# Shaping a minibinder against a TRAM domain

A phenylalanine sits on a strand of the target, the TRAM domain of tRNA-2-methylthio-N(6)-dimethylallyladenosine synthase from Psychrobacter sp., sharing its surface with methionines and charged side chains.

Target sequence: EEMVGKTLRVMVEEIADRYPDQLLGTADNTRSVLFKATEQQKTDLMGKFVTVKITDFVSPHMVRGELVD

The starting minibinder, 88 residues long: MSEMEREIRRRFEALSEGEKRLLKEAMERAREEKRKNRGMSFRKLAEKQLKRLARSKAARSKNKEDIEFLAQNYRENHVAIARLIEQV

The two are predicted to dock like this:
């Protein structure tokens, strides 16, 4: 809800089933985070931490965002 | 920070540099395994590799309990533990 516009550190865990162009990770605040990724990024970022700026609320425990370097 | 996060940090910081590298290598093995196993999440694969490390002879007996603690608590605390290991 008030997460839009904030940045989160996210541990990348898997390719999202319902959004095959996106990665799914877990933020420090325990929320799930979806963000778009290229095929190279899917390989390179798996199991690593990234920073994501939140753009959309999806549900109480899931948000969507954009990868920031 | 929670009491659990403080305990995790304490146990991690007590490890030698060699033991910290073993944890990092376990995470790298989980990344390799994830490329072959799309049906399991990275969290589950990493938990498996950390538990394997905790049982191995490579873990030194002095700090084996600390490695075992981290492995046993990985699933519920994966972000906190992974963050420490990533810094190695």
């Amino acid at each position: 809800e008030e997460m839009v516009g904030k940045t989160l550190r996210v541990m990348v865990e898997e390719i999202a089933d319902r959004y095959p162009d996106q990665l799914l990770g877990t933020a420090d605040n325990t929320r799930s985070v979806l963000f778009k990724a290229t095929e190279q990024q899917k390989t390179d970022l798996m199991g690593k931490f990234v920073t994501v700026k939140i753009t959309d609320f999806v549900s109480p425990h899931m948000v969507r965002g954009e990868l920031v370097d | 920070m929670s009491e659990m996060e403080r305990e995790i940090r304490r146990r991690f910081e007590a490890l030698s540099e060699g033991e910290k590298r073993l944890l990092k290598e376990a995470m790298e093995r989980a990344r390799e395994e994830k490329r072959k196993n799309r049906g399991m999440s990275f969290r589950k694969l990493a938990e498996k590799q950390l538990k394997r490390l905790a049982r191995s002879k490579a873990a030194r007996s002095k700090n084996k309990e600390d490695i075992e603690f981290l492995a046993q608590n990985y699933r519920e605390n994966h972000v906190a533990i992974a963050r420490l290991i990533e810094q190695v």

All structures and effects on binding described here come from computation rather than measurement. Each variant is made from the parent, the best design so far, and compared with it. Substitutions are always in the binder.

## The binder's helices and loop

The starting design has no reliably modelled placement on the target, so its contacts are unknown. What does Glu68→Tyr in helix 4 do? It ranks worse. The placement stays uncertain, leaving no contacts to explain why.

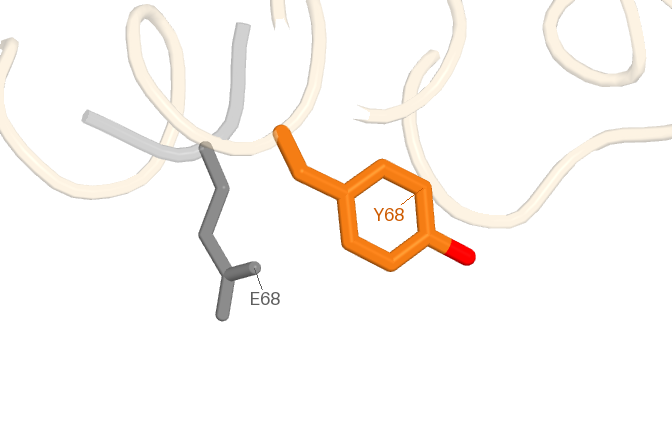
Glu68→Tyr is shown with the old side chain gray and the new one orange; target residues, blue in other close-ups, are too distant to appear. Throughout, dashed lines are the polar contacts of just the one model drawn; the text goes by what most predictions agree on, which may be fewer bonds.

What about reversing a charge on the same helix with Arg83→Glu? Predicted affinity is lower, and the binder still finds no definite position.

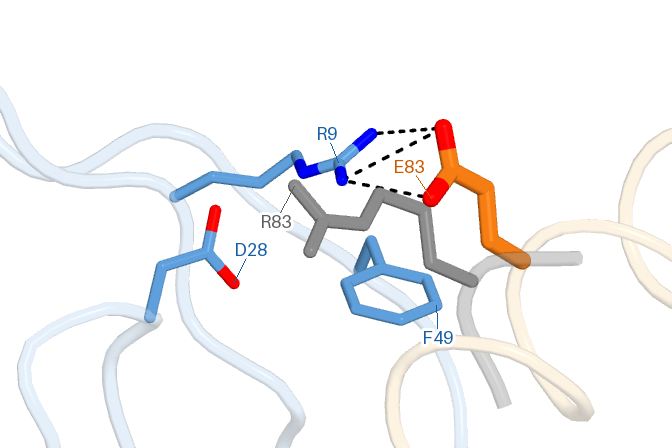
Arg83→Glu with target Arg9, Asp28 and Phe49.

Does Arg38→Ile, in a loop, make a difference? The ranking hardly moves, and the parent stays. The isoleucine makes no consistent contact with the target.

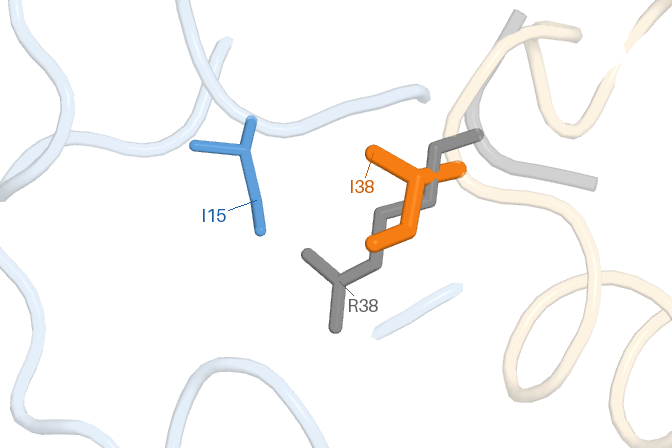
Arg38→Ile with target Ile15.

How does Arg31→Leu/Ala82→Val/Glu86→Ile, which makes helices 2 and 4 more hydrophobic, fare? The combination is predicted to be harmful, and no clear interface emerges.

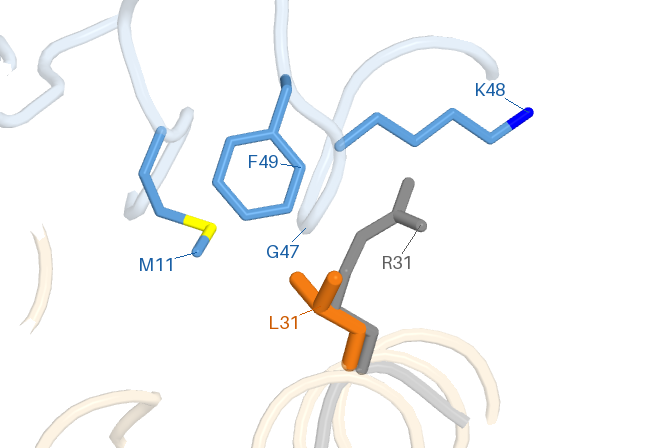
Arg31→Leu, with the old binder overlaid on the new pose, near target Gly47, Lys48 and Phe49.

And a large aromatic in helix 2, Arg31→Trp? This ranks worse, again without a dependable arrangement to interpret.

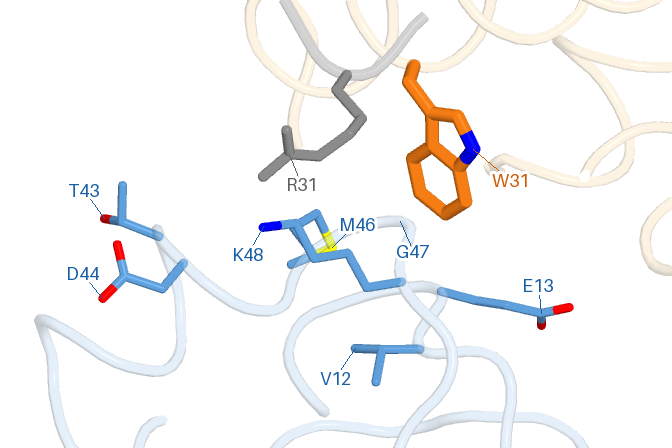
Arg31→Trp with target Met46, Gly47 and Lys48.

What happens with Lys34→Trp/Val79→Asn/Arg83→Glu, spanning helices 2 and 4? Predicted affinity is far higher, and this variant becomes the parent. Trp34 rests against the target's Ile15, Lys42 and Met46. Asn79 hydrogen-bonds to target Asp28 and the Thr26 backbone, Glu83 forms a salt bridge with target Arg9, and both touch target Phe49. Hydrophobic packing and directional polar bonds probably fix the orientation together. No single substitution can take the credit here, and Arg83→Glu alone ranks worse than the start.

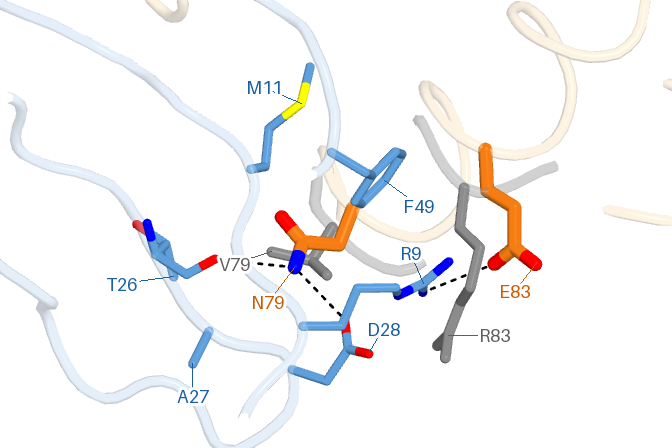
Val79→Asn/Arg83→Glu with target Arg9, Thr26, Asp28 and Phe49.

## Around target Ile15 and Phe49

Binder Arg38 now lies against target Ile15 and pairs with Glu39, though close to the like charge of Lys42. What does Arg38→Ile do in this setting? It is predicted to be severely damaging. Isoleucine keeps the Ile15 contact but loses the salt bridge, which apparently outweighs both the relief from repulsion and new contacts along helix 2. A substitution that is neutral without a defined interface can matter greatly once one forms.

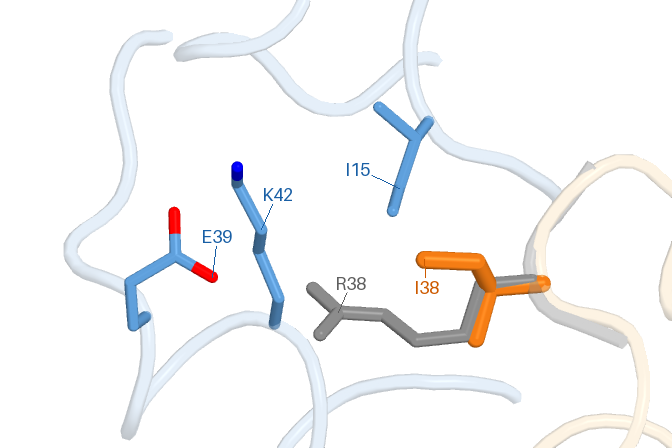
Arg38→Ile with target Ile15, Glu39 and Lys42.

Glu86, in helix 4, only grazes target Lys48 and Phe49. Does shortening it with Glu86→Asp matter? The change is predicted to be harmless but is not kept. Aspartate just brushes Phe49, suggesting a peripheral position.

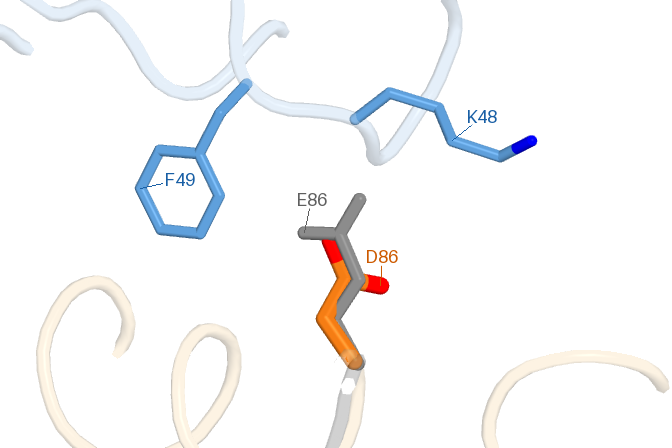
Glu86→Asp with target Lys48 and Phe49.

In helix 3, binder Arg43 forms a salt bridge with target Glu13 and a hydrogen bond with Thr26. Binder Ala82 touches target Met11 and Phe49, while Glu83 pairs with target Arg9. How does Arg43→Lys/Ala82→Trp/Glu83→Val compare? It ranks worse. Lysine retains Glu13 but loses Thr26, tryptophan meets the same partners as alanine, and valine keeps only Phe49. The lost polar bonds or the tryptophan's bulk could be responsible.

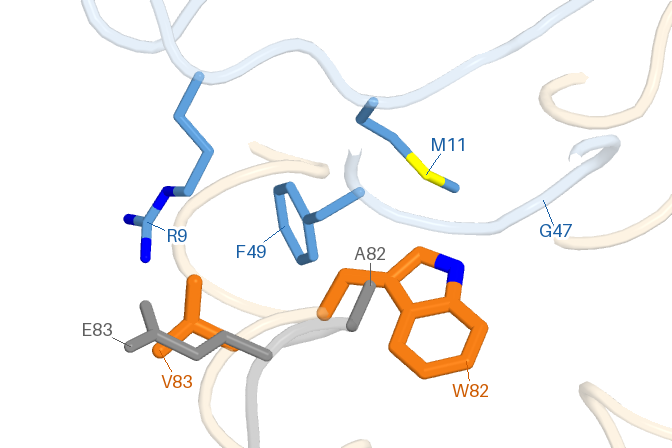
Ala82→Trp/Glu83→Val with target Arg9, Met11 and Phe49.

## Helix 2 and target Met46

Binder Arg31 lies along target Met46 and the similarly charged Lys48, hydrogen-bonding to the Gly47 backbone. What if Arg31→Gln removes its charge? Predicted affinity is essentially unchanged, so the parent stands. Glutamine bonds to the Met46 backbone instead, perhaps trading packing for less repulsion.

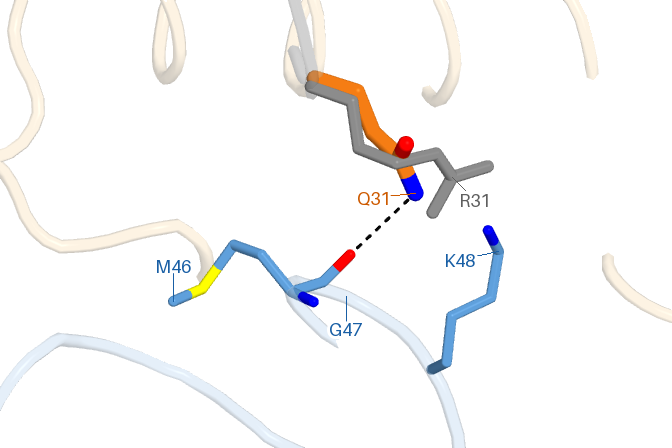
Arg31→Gln with target Met46, Gly47 and Lys48.

Binder Trp34 spans target Ile15, Lys42 and Met46. What follows from Trp34→Ala? The variant ranks far worse. Alanine reaches only Met46, and binder Arg38 loses its salt bridge to target Glu39. The broad indole ring likely both covers hydrophobic surface and holds neighboring contacts in place.

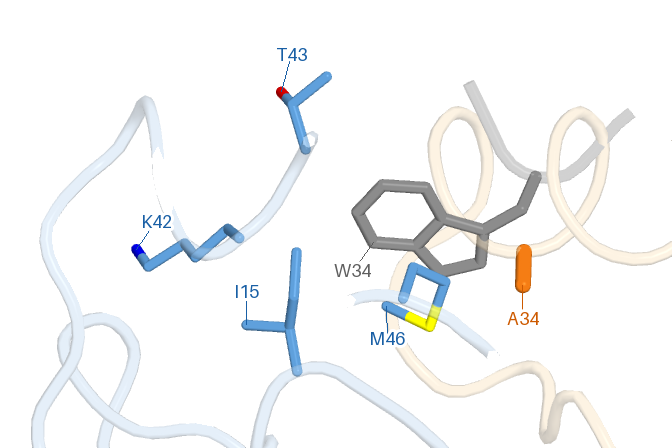
Trp34→Ala with target Ile15, Lys42 and Met46.

Next door, binder Arg35 skims target Thr43. How does Arg35→Thr fare? It is predicted to be tolerated, without displacing the parent. Threonine has no lasting target contact, so the arginine's light touch probably contributes little.

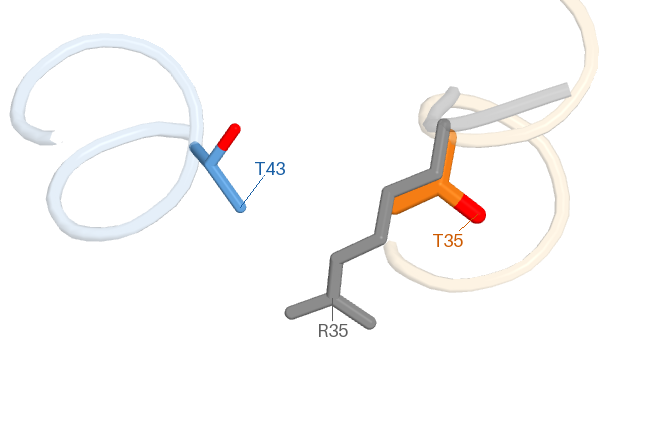
Arg35→Thr with target Thr43.

What of Arg31→Lys/Arg35→Ala/Asn79→Thr, which alters both of those arginines and the asparagine bonded to target Thr26 and Asp28? Predicted affinity is much lower. Lys31 bonds to the target backbone at Thr43, Asp44 and Met46, Ala35 has no stable contact, and Thr79 touches target Met11 and Phe49 without either hydrogen bond. Since positions 31 and 35 accept other substitutions in this parent, losing Asn79 is the likeliest cause, though it is not isolated.

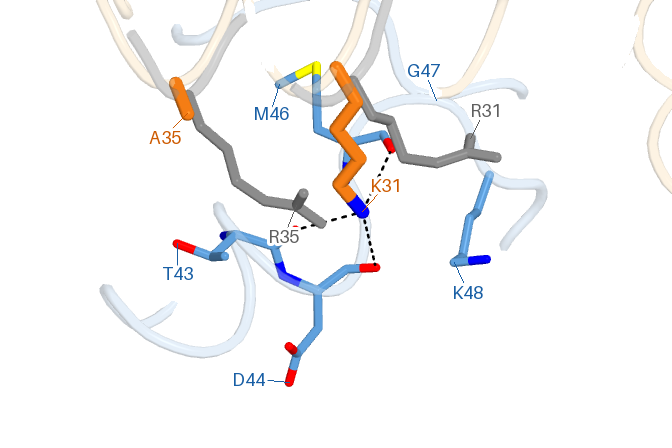
Arg31→Lys/Arg35→Ala with target Thr43, Asp44 and Met46.

Does Arg35→Leu make anything of that glancing contact with target Thr43? It ranks about level and is not carried forward. Leucine does settle against Thr43, but binder Arg31 changes backbone partners and stops packing against target Lys48, so gains and losses may cancel.

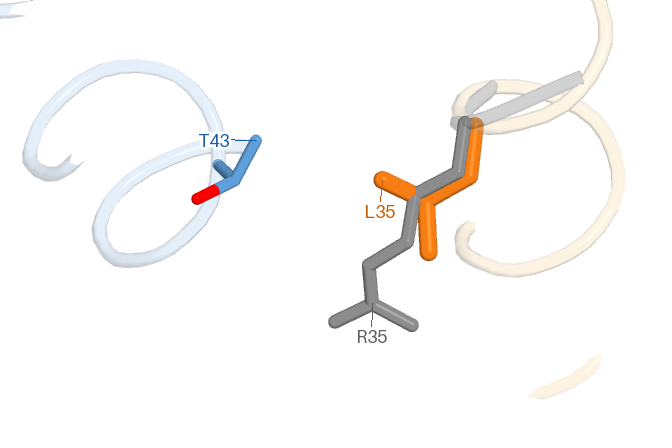
Arg35→Leu with target Thr43.

## Across the target's strands

His78, in helix 4, touches target Met11, Glu13 and Thr26 and hydrogen-bonds to Glu13. What does His78→Arg bring? It is predicted to be advantageous and enters the parent. Arginine forms a salt bridge with Glu13 and a hydrogen bond with Thr26. Its long, positive side chain seems to suit this acidic spot, even though binder Arg43 gives up its own bridge to Glu13 and binder positions 42, 78 and 82 lose touch with Met11.

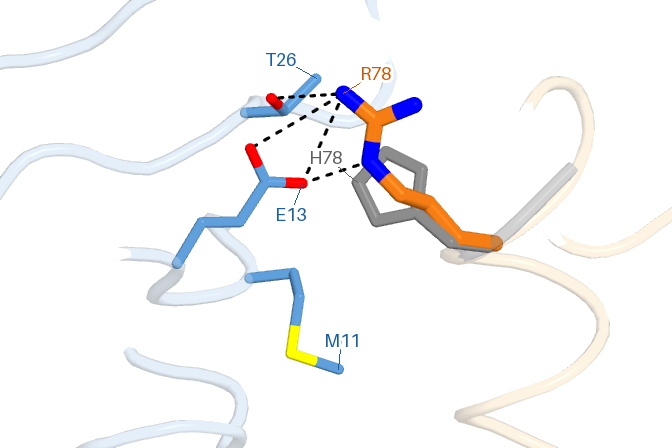
His78→Arg with target Met11, Glu13 and Thr26.

Phe42, in helix 3, nestles against target Glu13, Met46 and Gly47, its backbone hydrogen-bonded to that of Glu13. How does Phe42→Leu compare? Predicted affinity is lower. The backbone bond survives, but the Gly47 contact goes, as does binder Arg31's packing against target Lys48. The flat ring probably fills this space more fully.

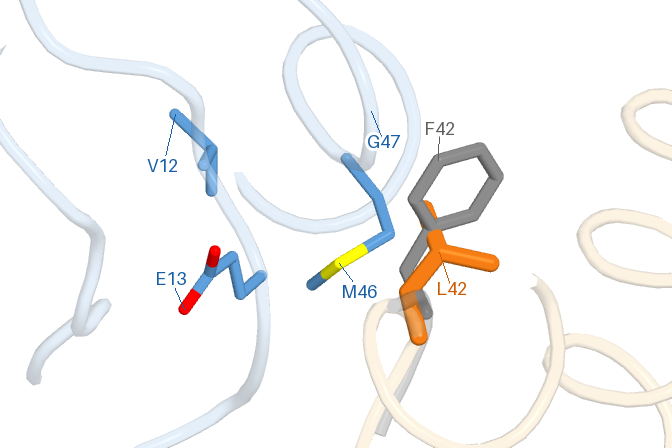
Phe42→Leu with target Glu13, Met46 and Gly47.

What happens when Trp34→Thr puts a small, branched side chain where the ring meets target Ile15, Lys42 and Met46? It is predicted to be very harmful. Threonine keeps only Met46, the binder shifts, and its Arg38 again parts from target Glu39. Together with the alanine variant, this suggests that the position needs a large packing surface.

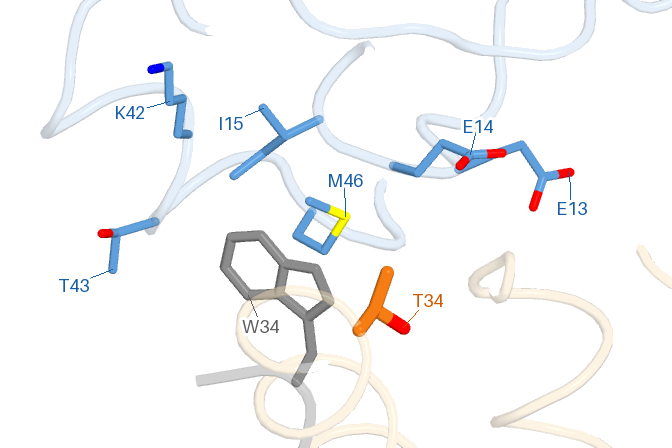
Trp34→Thr with target Ile15, Lys42 and Met46.

Binder Asn79 bonds to target Asp28 and the Thr26 backbone. What does Asn79→Arg do opposite that aspartate? It ranks far worse. Arginine gains a salt bridge with Asp28 and still bonds to Thr26, but it approaches the positive target Arg9. Elsewhere, binder Phe42 and Arg31 lose hydrogen bonds to the target backbone, and Arg38 leaves target Ile15. Repulsion and extra length may unsettle the wider interface.

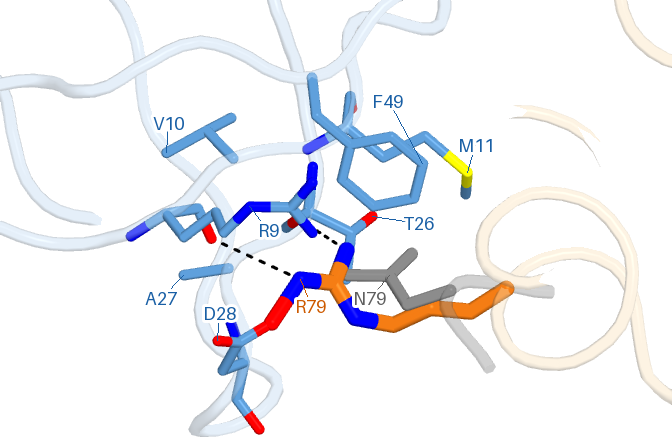
Asn79→Arg with target Arg9, Thr26 and Asp28.

Binder Ala82 now touches only target Phe49. What comes of Ala82→Leu? It is predicted to be helpful and is kept. Leucine reaches both Phe49 and target Met11, and binder Phe42 and Arg78 regain Met11 too. A medium-sized hydrophobic side chain plausibly closes a gap there.

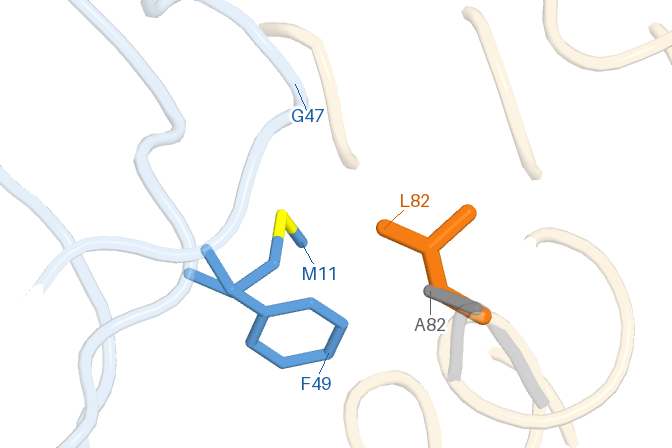
Ala82→Leu with target Met11, Gly47 and Phe49.

## The whole interface

The best design carries Lys34→Trp/His78→Arg/Val79→Asn/Ala82→Leu/Arg83→Glu. It ranks far better than the start, and its interface is modelled with confidence.

Final sequence: MSEMEREIRRRFEALSEGEKRLLKEAMERAREEWRKNRGMSFRKLAEKQLKRLARSKAARSKNKEDIEFLAQNYRENRNAILELIEQV

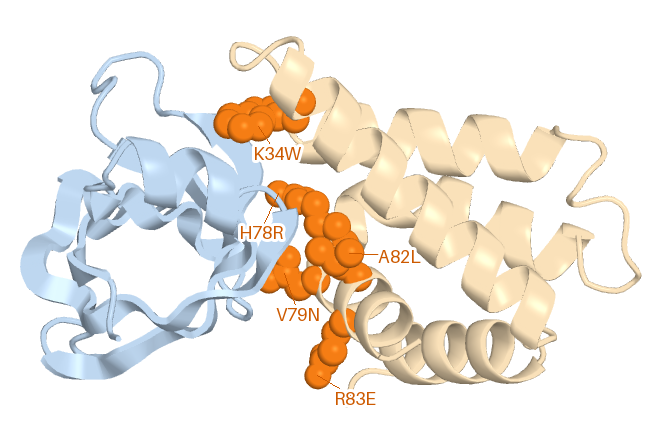
The final complex, with the target pale blue, the binder pale orange and side chains that differ from the start as orange spheres.

The predictions favor hydrophobic packing bordered by well-matched polar groups. Binder position 34 calls for a large ring, tryptophan, over target Ile15, Lys42 and Met46. At 42, phenylalanine is preferred to leucine against target Met46 and Gly47, while at 82 leucine is preferred to alanine across target Met11 and Phe49.

Around these, they favor arginine at 38 facing target Glu39, arginine at 78 facing target Glu13, and a compact, neutral asparagine at 79 bonding to target Thr26 and Asp28. Glutamate at 83 complements target Arg9, although its own contribution to this interface is not isolated. Binder positions 31, 35 and 86 tolerate the single substitutions tried once the interface forms.

The models argue against shrinking binder Trp34 or Phe42, making Arg38 hydrophobic, or placing a long positive side chain at 79, where one new salt bridge comes with losses across the rest of the interface.